The target is the ParE toxin of a type II toxin-antitoxin system, parDE, from Chitinophaga.

Target sequence: MSYTIAYQKVAIEEYELAIDWYAERSEQAAENLVIAIKEKLDLLRTEPDRYRKTYRQFREVALKKYPYSIVYFINEADKMVIITSIYHHKRSPLNKYKKK

Starting binder sequence: DALEELRNEGRNFIRRASKTGASYKDKKAFLEFFEPRFRKVAPRKGMSPRRVRIAIDVFRQFFRAAL

The two are predicted to dock like this:
């Protein structure tokens, strides 16, 4: 049985911002970023507990060729993976672990 | 800006659908509404055809993952 992926508003905005940034510089790099994120999201749909917790209930998976991580938590009761951030590694961690 | 408003409308729908459990049919109907609108608006704001396709693929990921 697979998990449903859901997104907090901030994560949607961060993903769009990252894609826009790369698309202005290299459309190929932006396409590769979309593919990289999709591959991780597909893995999270079936194995969301594959990546260990990094802070409280939050888990994260780094993208191999990009300076971003997908930050998420699991709502096991509803079988959901909640994506809270597409986090750029050079940003301040003050807002990294937010629900909403 | 019509493009930013359209993107914000899509983001708000995805967020609400994730929280309230909007039906599969409702999510699909919104995607079918959003995509033609984005294909019409974004080129008028200067997006290349390739960049339009990339943005649509990102939005489809949001709906496919939520469905």
């Amino acid at each position: 049985m697979s998990y449903t992926i859901a997104y907090q508003k901030v994560a949607i905005e961060e993903y769009e911002l990252a894609i826009d940034w790369y698309a202005e510089r290299s459309e190929q790099a932006a396409e590769n970023l979309v593919i990289a994120i999709k591959e991780k999201l597909d893995l999270l749909r079936t194995e969301p507990d594959r990546y260990r917790k990094t802070y409280r209930q939050f888990r994260e998976v780094a993208l191999k060729k990009y300076p971003y991580s997908i930050v998420y938590f699991i709502n096991e009761a509803d079988k959901m993976v909640i994506i809270t951030s597409i986090y750029h590694h050079k940003r301040s961690p003050l807002n990294k672990y937010k629900k909403k | 800006d019509a493009l930013e408003e359209l993107r914000n409308e899509g983001r708000n729908f995805i967020r609400r659908a994730s929280k309230t459990g909007a039906s599969y049919k409702d999510k699909k109907a919104f995607l079918e509404f959003f995509e033609p609108r984005f294909r019409k608006v974004a080129p008028r704001k200067g997006m290349s055809p390739r960049r339009v396709r990339i943005a649509i693929d990102v939005f489809r990921q949001f709906f496919r993952a939520a469905l």

All structures and effects described here are computed predictions for the binding interface, not measurements.

With R51N+A65Q, predicted binding is much weaker than for the starting design, which serves as the baseline. In the baseline, helix 3 of the binder uses R51 to pair with target E24 and lean on A23, and A65 to pack against target I5 and Y7. The variant has no reliably predicted pose, so the lost charge and the added polar bulk cannot be judged separately.

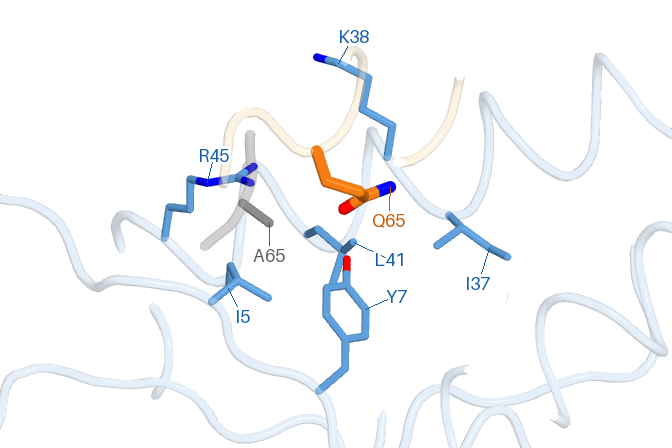
A65Q, with the old side chain in gray, the new one in orange and target residues, including I5 and Y7, in blue. Each close-up shows one of several predicted models, with close polar atoms joined by dashes; some don't hold up in repeat predictions, and the text doesn't count them.

R50Y+R64A is predicted to be deleterious. On helix 3, binder R50 forms a salt bridge with target E31 and a hydrogen bond with Q28, whereas tyrosine engages only target E27, through packing and a backbone hydrogen bond. Alanine at 64 escapes the like charge of target K38 but gives up a salt bridge to D42. Either lost charge pair could contribute.

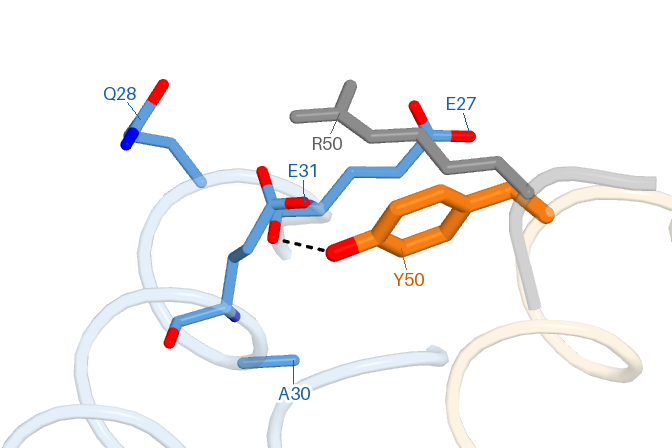
R50Y beside target E27, Q28 and E31.

R50L alone also lowers predicted affinity. Leucine still rests on target E27 but cannot maintain the polar bonds to Q28 and E31. This acidic patch appears to need arginine's charged tip as well as its aliphatic stem.

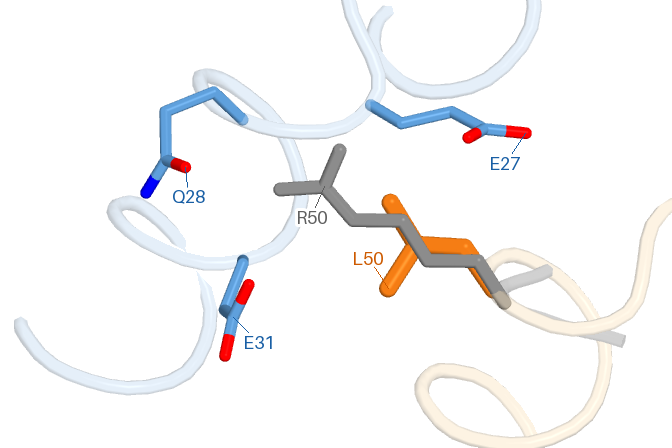
R50L with target E27, Q28 and E31.

The predicted effect of V58I is negative. Binder V58, on helix 3, sits against target Y15 and I19, and isoleucine keeps both while reaching V34. The contacts do not explain the decline, though the site may have little room for a larger side chain.

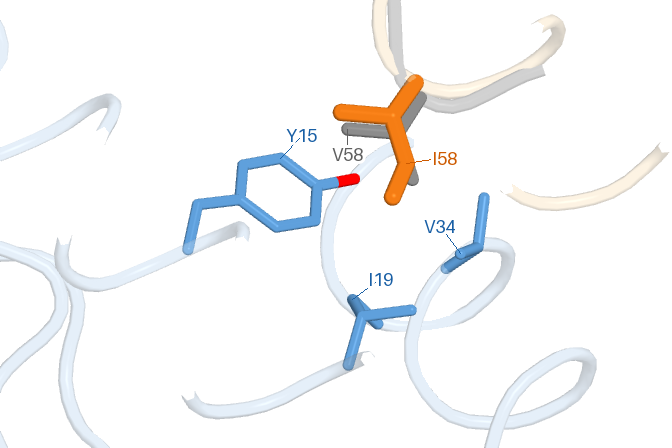
V58I among target Y15, I19 and V34.

For S48N+I54M, predicted binding is weaker. In the binder's loop, asparagine preserves the hydrogen bond from S48 to target E27. On helix 3, methionine retains the packing of I54 against target A30 and E31 but loses E27. The flexible side chain may fit less snugly, although neither change is tested alone.

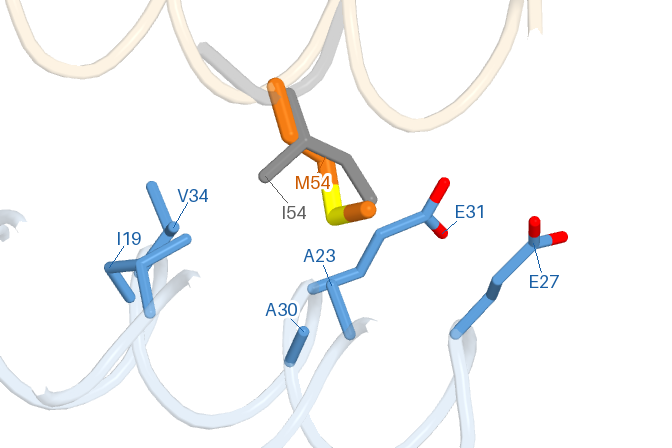
I54M near target E27, A30 and E31.

N12I+F62L gives lower predicted affinity. Binder N12, on helix 1, only grazes target K9, and isoleucine finds no stable partner. On helix 3, binder F62 packs against target Y7, I12 and Y15, while leucine reaches just the tyrosines. Reduced hydrophobic contact is a possible cause, but the change at 12 may also matter.

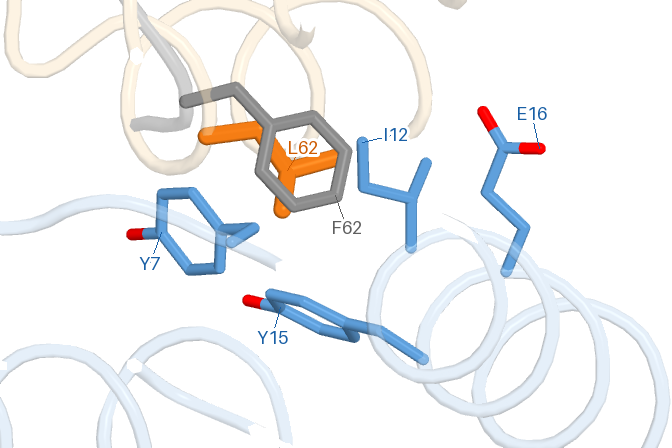
F62L with target Y7, I12 and Y15.

R51I+A65Q is predicted to be strongly deleterious, and the model cannot place this variant with confidence. Isoleucine cannot reproduce the salt bridge from binder R51 to target E24, and glutamine again puts a polar group where alanine meets target I5 and Y7. A65Q is shared with the R51N variant, but both also remove R51, so the cause remains open.

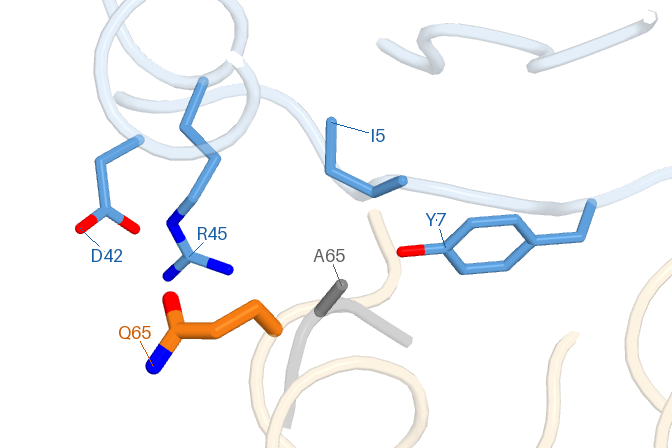
A65Q near target I5 and Y7, with the variant overlaid on the baseline pose.

R15Q+S18P is predicted to be neutral, and the baseline stays. Both positions lie on the binder's helix 1 and keep their partners: glutamine packs on target K9 as arginine does, and proline replaces serine against target A6. Binder N8 and N12 gain hydrogen bonds to target K9, with no clear net benefit.

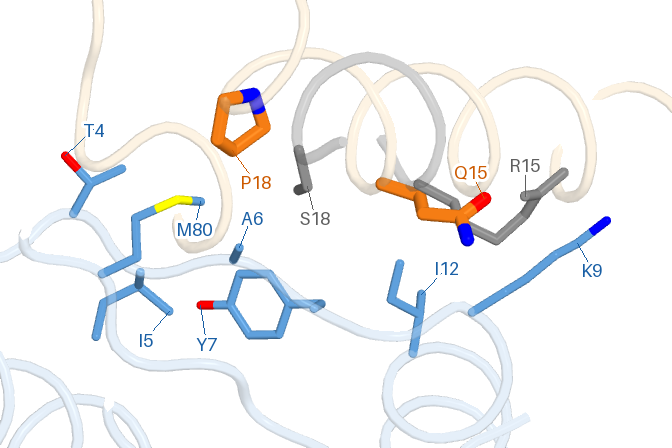
R15Q+S18P alongside target A6, Y7 and K9.

Predicted affinity is far lower for R53P+I54M, which yields no dependable pose. The changes remove the salt bridge from binder R53 to target E31 and alter the neighboring hydrophobic contact. Because I54M retains a pose when paired with S48N, proline is the likelier culprit, plausibly by disrupting helix 3.

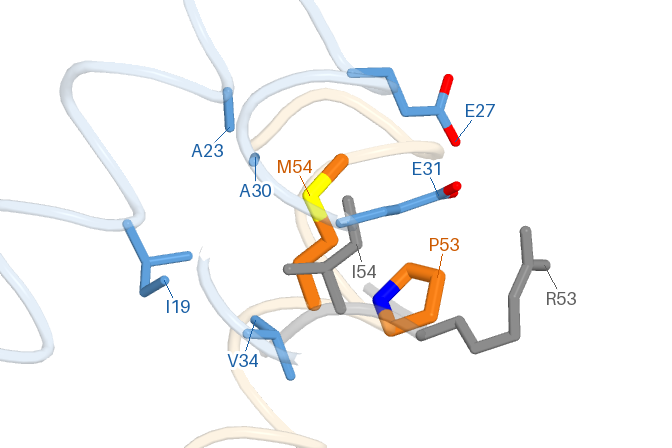
R53P+I54M facing target E27, A30 and E31.

Q61R+F62D has a large negative predicted effect. Binder Q61, on helix 3, hydrogen-bonds to target Y15 and the V34 backbone and packs against K38. Arginine would bring a positive charge near that lysine, while aspartate would put a negative one among target Y7, I12 and Y15. Both look unfavorable, but the pose is too uncertain to show what happens.

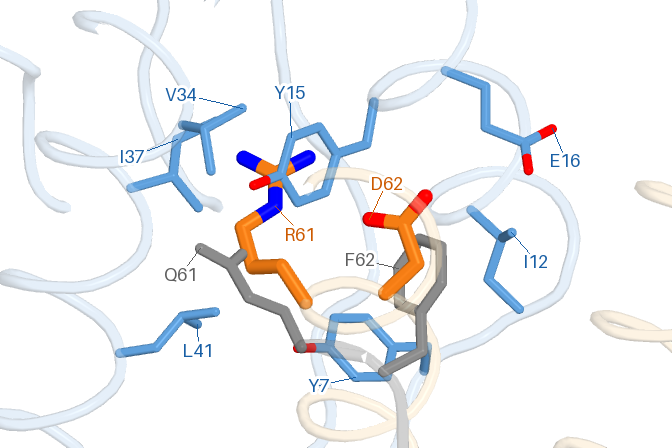
Q61R+F62D near target Y7, I12, Y15 and V34, with the variant superimposed on the baseline pose.

With Q61L+A65S, predicted binding is again much weaker and the placement unresolved. Leucine cannot form the side-chain hydrogen bonds of binder Q61, and serine adds a hydroxyl next to target I5 and Y7. Their separate effects are unknown.

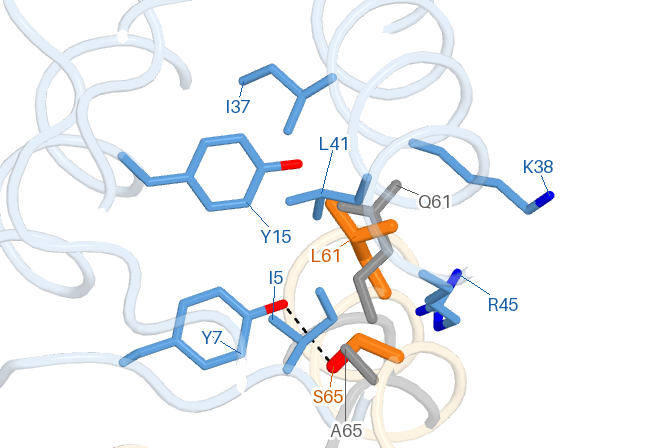
Q61L+A65S with target I5, Y7, Y15 and K38.

R15D+V58A is predicted to be beneficial and becomes the baseline. Aspartate at 15 still packs against target K9, now with a complementary charge, though no salt bridge appears. Alanine at 58 keeps target Y15 and trades I19 for V34. Binder S18 also gains packing and a backbone hydrogen bond with target Y7. Together with V58I, this suggests that position 58 prefers a small residue, but the gain belongs to the pair.

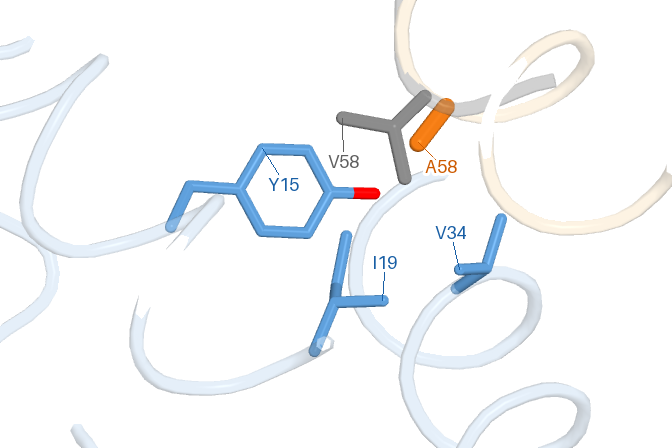
V58A beside target Y15, I19 and V34.

On this new baseline, Q61I raises predicted affinity and is carried forward. Isoleucine gives up glutamine's hydrogen bonds and packs against target V34 and K38. Elsewhere, the backbone of binder A58 hydrogen-bonds to target Y15, and binder R7 and R51 gain salt bridges to target E16 and E24, respectively. Nonpolar packing seems to suit this site. The earlier leucine differs in shape and comes with A65S on another baseline, so it is not a direct comparison.

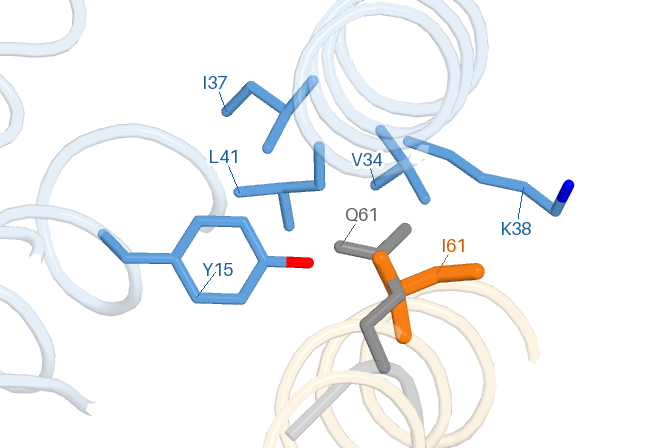
Q61I with target Y15, V34 and K38.

The predicted effect of S18Q+F62V is positive, and both changes join the baseline. Glutamine at 18 keeps the packing on target A6 and the hydrogen bond to the Y7 backbone. Valine at 62 holds target Y7 and Y15 but loses I12, L41 and I86, while binder A58 and A65 pick up contacts with target V34 and Y7, respectively. The smaller residue may let helix 3 settle differently. However, leucine has the same partners in a variant predicted to bind more weakly, so contacts alone do not account for the gain.

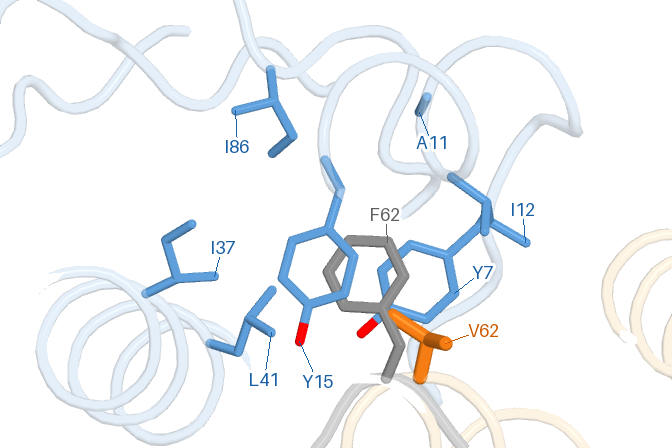
F62V among target Y7, I12, Y15, L41 and I86.

V62I+A65W weakens predicted binding. Isoleucine at 62 regains target I12, and tryptophan at 65 extends beyond target Y7 to I5 and R45. The extra contact brings no benefit, perhaps because the added bulk crowds this end of helix 3.

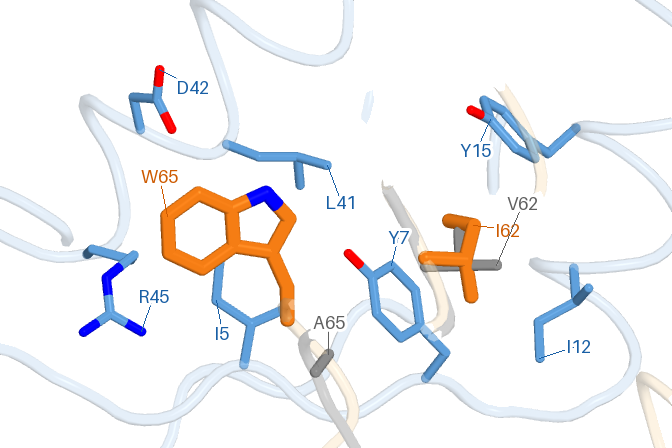
V62I+A65W against target I5, Y7, I12, Y15 and R45.

For Q18L+V62I, predicted affinity drops sharply. Leucine at 18 still touches target A6 but loses the hydrogen bond to the Y7 backbone, and isoleucine at 62 again adds target I12. The missing bond may contribute, although the earlier proline variant also lacks it and is neutral against a baseline without it. V62I, present in both unfavorable pairs, may share the cost.

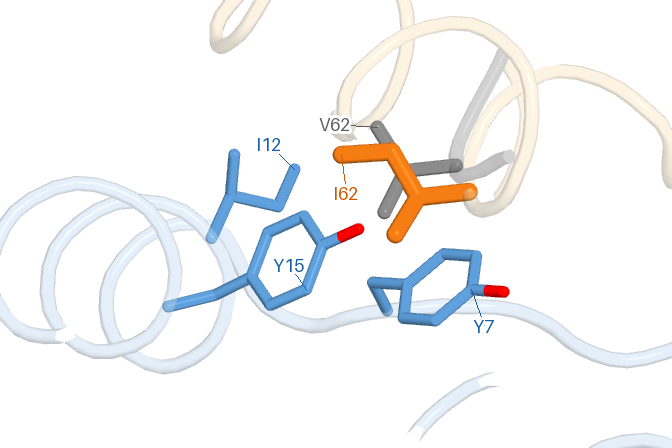
V62I with target Y7, I12 and Y15.

The best design overall carries R15D+S18Q+V58A+Q61I+F62V. Its predicted binding is much stronger than that of the starting design, and its interface is modelled with confidence.

Final binder sequence: DALEELRNEGRNFIDRAQKTGASYKDKKAFLEFFEPRFRKVAPRKGMSPRRVRIAIDAFRIVFRAAL

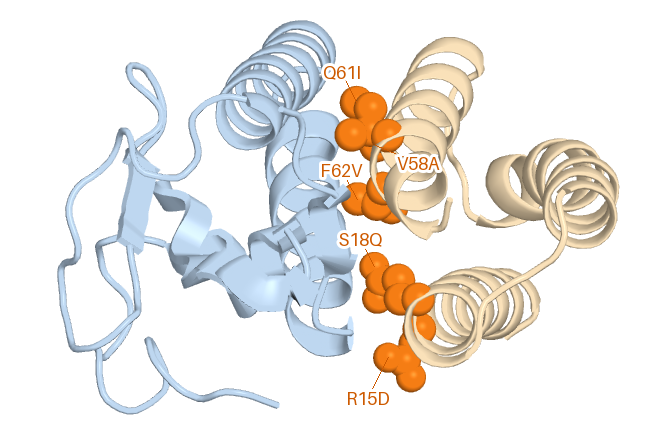
The final complex, with the target in pale blue, the binder in pale orange and the side chains that differ from the start as orange spheres.

Against this target, the predictions favor arginines facing the acidic helical surface. Binder R7 and R11 pair with target D20, E13 and E16, binder R51 with target D20 and E24, and binder R50 and R53 with target E31. Of these, only R50 is tested by a single change. Compact nonpolar residues on helix 3 cover the hydrophobic surface: binder I54 at target A30, A58 at target Y15 and V34, I61 at target K38, and V62 and A65 at target Y7. On helix 1, the favored design places an acidic residue at 15 beside target K9 and a polar residue at 18 that hydrogen-bonds to the target Y7 backbone.

The predictions disfavor removing the helix 3 arginines at 50, 51 and 53 or enlarging position 58. With less certainty, since these changes come in pairs, they also disfavor proline within helix 3, charges at 61 and 62, isoleucine at 62, leucine at 18, and polar or bulky residues at 65.